A binder for this site on Bifidobacterium longum serine acetyltransferase faced a mixed chemical problem. Exposed aliphatic and aromatic side chains lay among charged residues and loop backbone, so covering the greasy parts also meant accommodating polar groups that would otherwise bond to water.

The target sequence: MNISELKPRMISKSLLPLTAKLSLRNGGVFDPIFKLKTLLRRCEYHRNNKSNIYHFLMFVILRYRFRRLQRKMCSEIGFNVFGKGLIIWHGQRIITNGEARVGDYCSISSGVVIGHGNGGAPHIGNNVEMTINSTIIGDVSIADNVRIGANALVVKDIIEPNTTWGGVPAKKISDHGTVENPVVA

The starting design, a 65-residue minibinder: MKVKFFNTYEQKMEEMELEDFKKAIKKSRPKAKKAKSKEDALSIVFQQLDIIQDSPDIDVDELLQ

Folding the sequences together gives this model.
Amino acid sequence: MNISELKPRMISKSLLPLTAKLSLRNGGVFDPIFKLKTLLRRCEYHRNNKSNIYHFLMFVILRYRFRRLQRKMCSEIGFNVFGKGLIIWHGQRIITNGEARVGDYCSISSGVVIGHGNGGAPHIGNNVEMTINSTIIGDVSIADNVRIGANALVVKDIIEPNTTWGGVPAKKISDHGTVENPVVA
Amino acid sequence: MKVKFFNTYEQKMEEMELEDFKKAIKKSRPKAKKAKSKEDALSIVFQQLDIIQDSPDIDVDELLQ
Repeated sequence: MNISELKPRMISKSLLPLTAKLSLRNGGVFDPIFKLKTLLRRCEYHRNNKSNIYHFLMFVILRYRFRRLQRKMCSEIGFNVFGKGLIIWHGQRIITNGEARVGDYCSISSGVVIGHGNGGAPHIGNNVEMTINSTIIGDVSIADNVRIGANALVVKDIIEPNTTWGGVPAKKISDHGTVENPVVA
Repeated sequence: MKVKFFNTYEQKMEEMELEDFKKAIKKSRPKAKKAKSKEDALSIVFQQLDIIQDSPDIDVDELLQ
């Protein structure tokens, strides 16, 4: 059986004891964040291949399920916005515009808004931390390794990497950003 | 020894050497330390690696010793 081309299958269970399987599953099987991210990434996969009728039909079905989950969480998360290694601390009340682009290894929490404004949507770099209720609106660029503080409102470019910003409107608080949290290579 | 897992971002099965997997887990520790519980810390580790719960029979706690 060629399993490299198919849906997820359990990696060989003969390699580790049963307790090891349960340990890995504690963070995944019943974690609502994994449910959210899994469904998000499945939707994106099929959407990006929708010229194929199978993928189109799967996307339609999965989008319906994703929309139901989004209503339950009071969120509106766009497709193809976030790169790999996304950390979602809390998935409630997240709103992203589908034209926004966010790099790899970023983190978001509840209440984060990444929104369209003034003719564009944000372009956010890698390893950016967007804490609870932070808001980024408009055609702005945010450098790598920036930390955006709770309740901050970003409406202008942040060009200095590895800095922390806060307030309404956001202003630089510190020259210490997120570089102490290295990205997975 | 190779570890097999499902990459949720790429939506495909992947392999890596056990030593490379251990390195990736070690690099995930700083962000995972911000978690309030062991369950949340494991969630952060798996999120950074784009791994879901149907992935490998690997004792993450043992690997993190």

Every structure here, like every gain, loss or tie, was computed rather than measured.

Initially, the binder's first two helices sat against target Ile87 and Trp89, while binder Tyr9 and Gln11 reached the target helix carrying Arg41, Arg42 and Tyr45. Each design was made from, and compared with, the best so far, called the reference. All edits were to the binder.

Design 1 was Phe5→Ile + Phe6→Arg + Met13→Phe, at positions in the first two strands that had no lasting contact with the target. It scored far below the reference and could not be placed reliably. Removing both phenylalanines may have disturbed the binder's own fold, but the contacts offered no explanation.

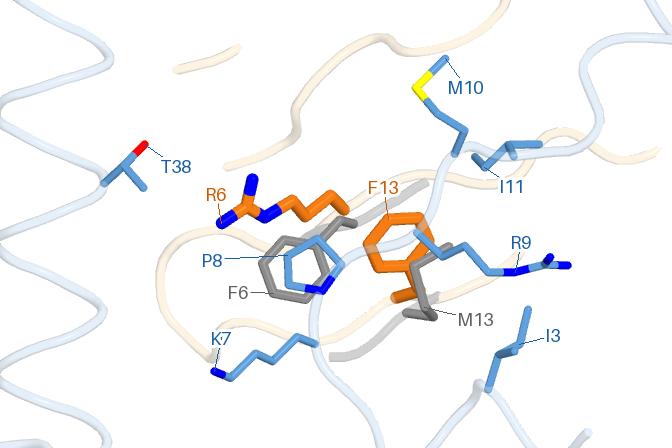
Met13→Phe and Phe6→Arg on the reference pose near target Pro8, Met10 and Ile11, with old side chains gray, new ones orange and target residues blue. Dashes in these pictures mark polar contacts in a single prediction; the text follows the consensus of the predictions, so the two can differ.

In design 2, Glu39→Gln + Gln48→Leu + Asp57→Tyr, the second helix's Glu39 had grazed target Asn26 and its Gln48 had rested on target Ile87; loop residue Asp57 had no regular partner. This was a much poorer predicted binder, with no dependable pose. Leucine might seem a natural neighbor for isoleucine, but its effect could not be separated from the others.

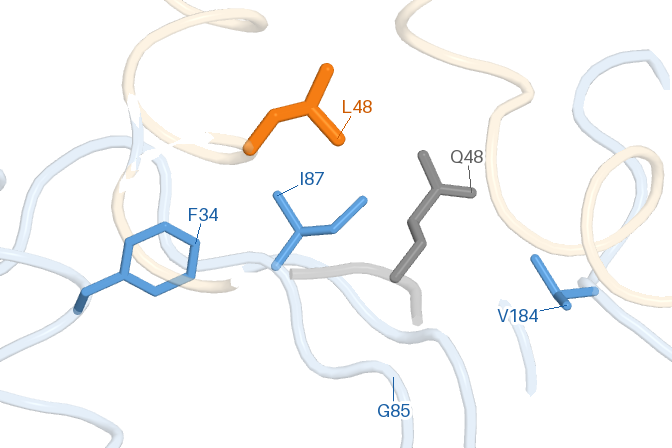
Gln48→Leu on the reference pose, beside target Phe34, Gly85 and Ile87.

Design 3 combined Met13→Gly + Lys34→Arg + Ala35→Gln. Lys34, in the first helix, and the following loop's Ala35 had both lain against target Trp89, and the lysine had formed a salt bridge with target Glu129. The design scored far below the reference, and its placement was uncertain. Bulkier residues may have crowded the tryptophan, or glycine may have loosened the second strand.

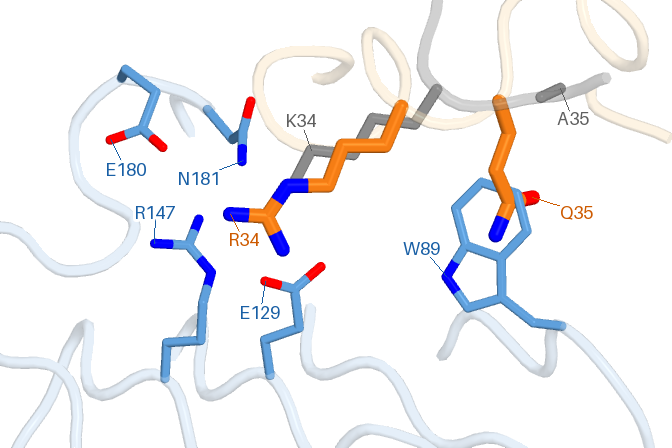
Lys34→Arg and Ala35→Gln on the reference pose, with target Trp89, Glu129 and Arg147.

Design 4 carried Phe5→Arg + Lys31→Ala + Gln47→Glu. In the first helix, Lys31 had contacted target Ile87 and Asn181 and hydrogen-bonded to Asn127 and the Tyr105 backbone. In the second, Gln47 had nestled among target Ile33, Lys37 and Ile87, bonding to the Ile88 backbone. The result was a far poorer predicted binder. It sat differently, with Arg5 on target Leu15, Ala31 brushing target Leu22, and Glu47 just reaching target Thr38 and Arg42. Losing those hydrogen bonds plausibly undid the original arrangement.

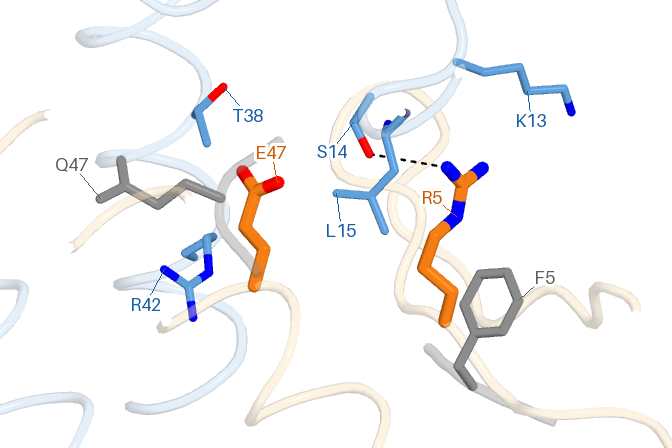
Gln47→Glu and Phe5→Arg, with the old binder laid onto the new pose, near target Leu15, Thr38 and Arg42.

Gln11→Arg + Lys34→Asn + Pro56→Ile made up design 5. The second strand's Gln11 had leaned on target Arg42 and Tyr45, Lys34 had paired with target Glu129, and loop residue Pro56 had no steady partner. It scored far below the reference, without a trustworthy pose. An arginine facing target arginines and a lost salt bridge were both possible causes.

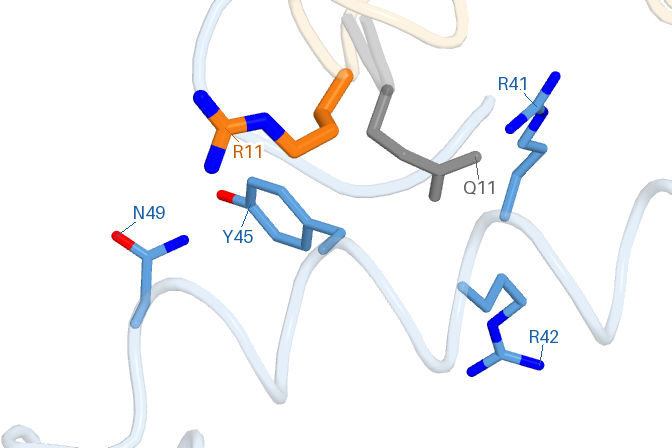
Gln11→Arg on the reference pose, facing target Arg41, Arg42 and Tyr45.

Design 6 was Thr8→Lys + Lys27→Arg + Asp50→Glu. Loop residue Thr8 had skimmed target Arg41, and the first helix's Lys27 had skimmed the target's C-terminal tail. Asp50, just past the second helix, had touched target Lys84 and hydrogen-bonded to the Gly85 backbone. A much poorer predicted binder resulted, with no settled placement. Glutamate kept the charge, but its extra length may have spoiled that backbone bond.

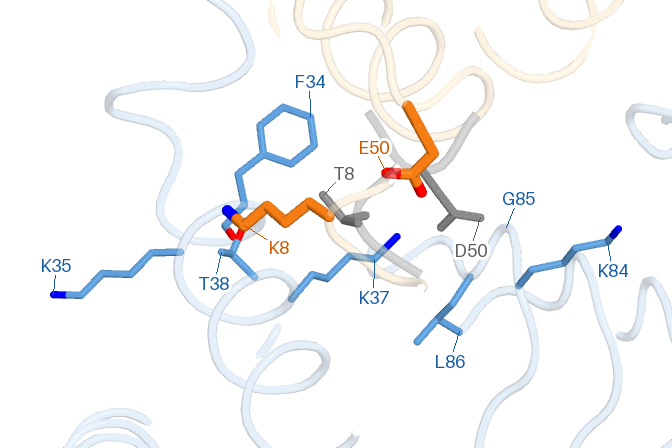
Asp50→Glu and Thr8→Lys on the reference pose, near target Lys37, Lys84 and Gly85.

Design 7 had a single edit, Pro30→His, where the first helix had met target Asn181 and Pro182. It scored far below the reference. Histidine still reached target Pro182, but the binder shifted, and neither His30 nor Lys31 lay against target Asn181. The compact proline may have suited the space or the local helix shape better.

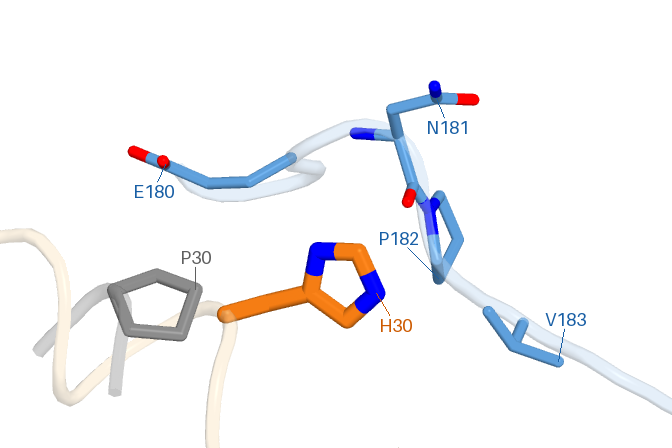
Pro30→His beside target Glu180, Asn181 and Pro182.

Design 8 tested Gln47→Glu alone, replacing the glutamine that had bonded to the target Ile88 backbone. This was a far poorer predicted binder, and no reliable pose emerged. Glutamate has nearly the same shape, but its side chain cannot donate a hydrogen bond and its charge is costly to bury. Either difference could account for the drop.

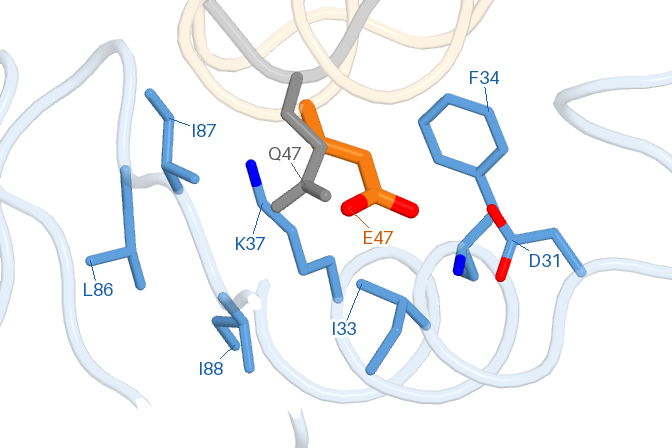
Gln47→Glu on the reference pose, among target Ile33, Lys37, Ile87 and Ile88.

In design 9, Lys27→Ile + Lys31→Phe + Ser43→Tyr replaced the lysine near the target's tail, the lysine bonded to target Asn127, and a second-helix serine hydrogen-bonded to target Asp31. The design fell far below the reference and could not be positioned with confidence. Large rings probably fitted poorly where polar groups had made specific bonds.

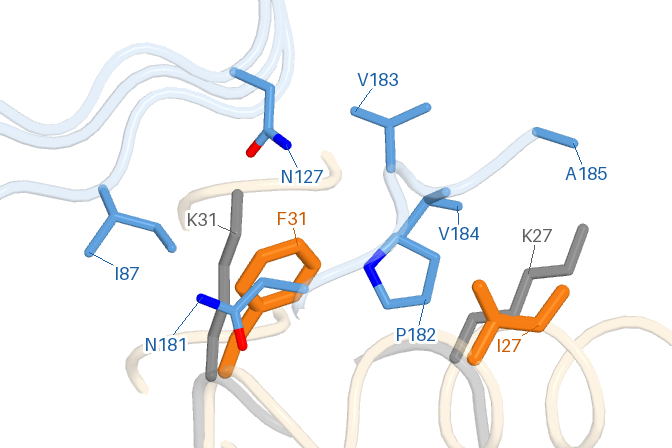
Lys31→Phe and Lys27→Ile on the reference pose, with target Ile87, Asn127 and Pro182.

Design 10, Ile58→Arg, changed a loop residue with no persistent target contact. It scored about level with the reference. Arginine found no partner either, which probably explained the tolerance. The pose shifted and binder Lys31 left target Asn181, suggesting that this loss alone had not caused the drop in design 7. The edit was not kept.

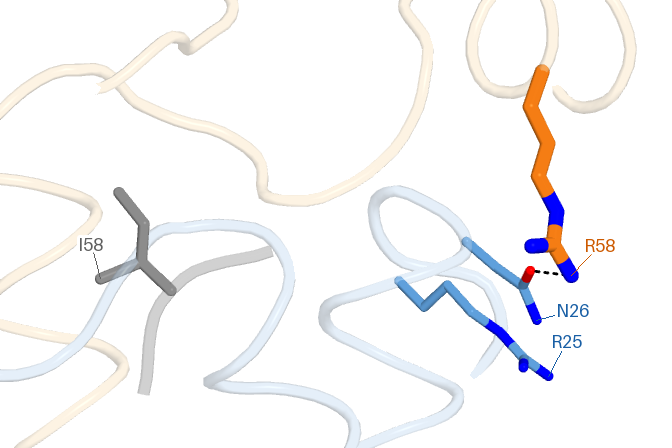
Ile58→Arg, with the old binder laid onto the new pose, near target Arg25 and Asn26.

Design 11 brought together Thr8→Lys + Leu49→Lys + Asp50→Ser. Leu49, ending the second helix, had contacted target Val184, while Thr8 had lain near target Arg41 and Asp50 against target Lys84 and Gly85. It was a much poorer predicted binder, with an unresolved pose. Adding lysines and removing an acid beside a basic patch may have caused repulsion.

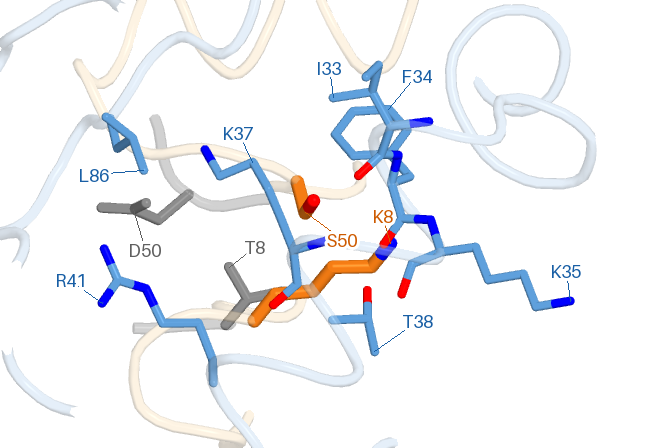
Asp50→Ser and Thr8→Lys on the reference pose, near target Lys35, Lys37 and Arg41.

In design 12, Phe6→Tyr + Leu49→Pro + Asp54→Ser, only the leucine had held a steady contact, with target Val184. The combination scored far below the reference and gave no convincing placement. Proline lacks a backbone NH and may have distorted the end of the helix, although it was not tested alone.

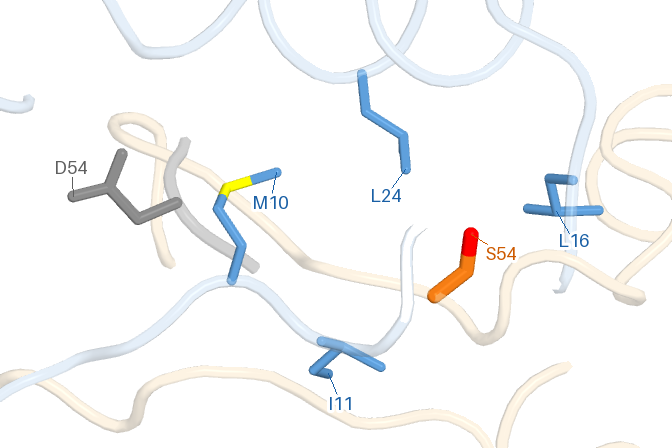
Asp54→Ser on the reference pose, with target Met10, Ile11 and Leu16.

Design 13 was Ile44→Ser + Asp54→Glu + Asp57→Thr. The second helix's Ile44 had covered target Ile87 and Trp89, whereas neither loop aspartate had a regular partner. This was a far poorer predicted binder, with no secure pose. The likeliest cause was that small, polar serine could not cover the hydrophobic patch.

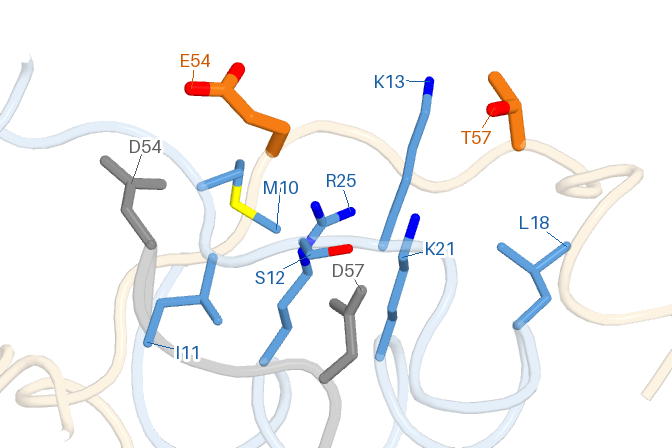
Asp54→Glu and Asp57→Thr on the reference pose, near target Ile11, Lys13 and Arg25.

Design 14, Lys34→Glu, reversed the charge of the residue that had lain on target Trp89, paired with Glu129 and sat near Arg147. It scored below the reference. In a shifted pose, Glu34 kept the tryptophan contact but faced the like charge of target Glu129. The salt bridge apparently mattered more than relief from the nearby arginine's repulsion.

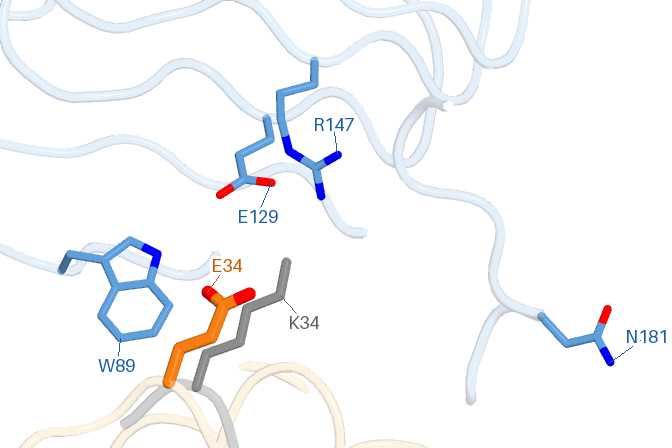
Lys34→Glu with target Trp89, Glu129 and Arg147.

Design 15 carried Met13→Glu + Lys27→Phe + Asp54→Leu. Lys27 had only brushed the target's tail, and the others had no lasting contact. It was a better predicted binder and became the reference. Phe27 settled against target Tyr105, while Glu13 and Leu54 had no steady partners. As the pose shifted, binder Gln47 gained target Phe34, Lys31 left target Asn181, and Ser43 lost its bond to target Asp31. The aromatic pairing was a plausible source of the gain, though no design isolated it.

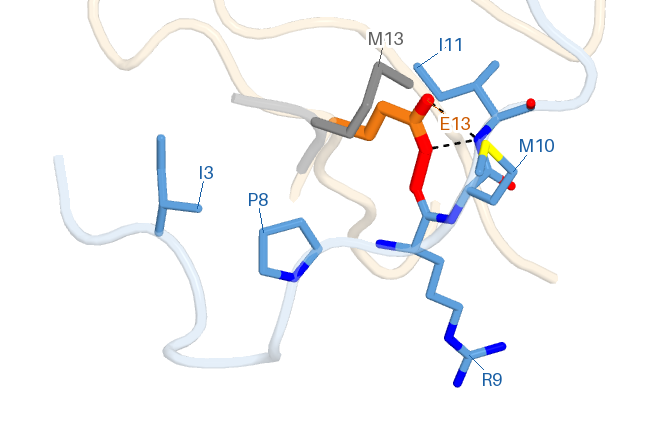
Met13→Glu near target Pro8, Arg9, Met10 and Ile11.

Design 16 added Lys12→Arg + Asp40→Glu + Gln48→His. In the reference, Gln48 had rested on target Ile87 and Tyr105, while Lys12 in the second strand and Asp40 in the second helix lacked stable contacts. It scored above the reference, and all three edits were carried forward. His48 kept the glutamine's partners, Glu40 reached target Trp89, and Arg12 stayed unengaged. The binder shifted, and its Lys31 lost the bond to the target Tyr105 backbone. Glutamate's reach or histidine's flat ring may have improved the packing.

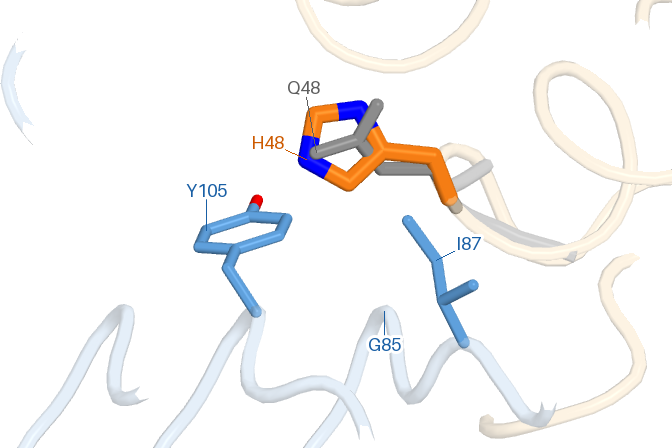
Gln48→His beside target Gly85, Ile87 and Tyr105.

Design 17, Asp61→Tyr, altered a third-helix residue with no consistent target contact. It was a better predicted binder, and the edit was kept. Tyrosine made no steady contact either, though the pose moved. The contacts did not explain the gain, which may have been indirect.

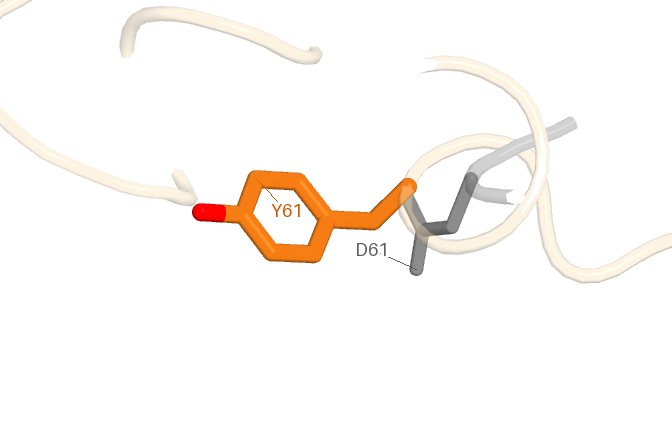
Asp61→Tyr, with no target residue close enough to be drawn.

Design 17 was the best overall and a far better predicted binder than the start, carrying Lys12→Arg + Met13→Glu + Lys27→Phe + Asp40→Glu + Gln48→His + Asp54→Leu + Asp61→Tyr.

Its sequence: MKVKFFNTYEQREEEMELEDFKKAIKFSRPKAKKAKSKEEALSIVFQHLDIIQLSPDIDVYELLQ

In its confidently modelled interface, the binder's second strand ran alongside a target strand. Binder Glu13 made backbone hydrogen bonds with target Ile11 and Ser12, and binder Glu15 made both a backbone bond and a salt bridge with target Arg9. Binder Ser43 again bonded to target Asp31, Asp50 paired with target Lys37, and Asp57 bonded to target Ser23 and Asn26.

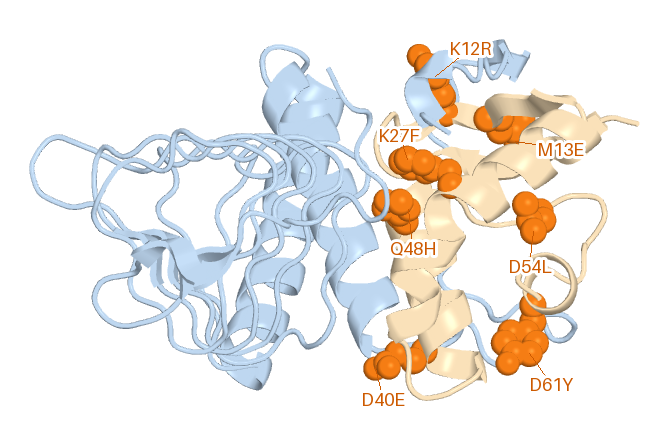
The whole final complex, with the target pale blue, the binder pale orange and side chains that differ from the start as orange spheres.

The predictions favored a binder that covered target Ile87, Trp89 and Tyr105 while satisfying the polar groups around them. Single edits gave the firmest evidence: a neutral amide over an acid at binder position 47, lysine over glutamate at 34, and proline over histidine at 30. Combined edits and contacts more tentatively supported a hydrophobic side chain at 44, an aromatic at 27, glutamate at 40, histidine at 48, and the hydrogen-bonding Lys31, Ser43 and Asp50. The same weaker evidence argued against extra positive charge near target Lys37, Arg41 and Arg42, bulky rings at binder positions 31 and 43, proline in the second helix, and loss of the first strand's phenylalanines.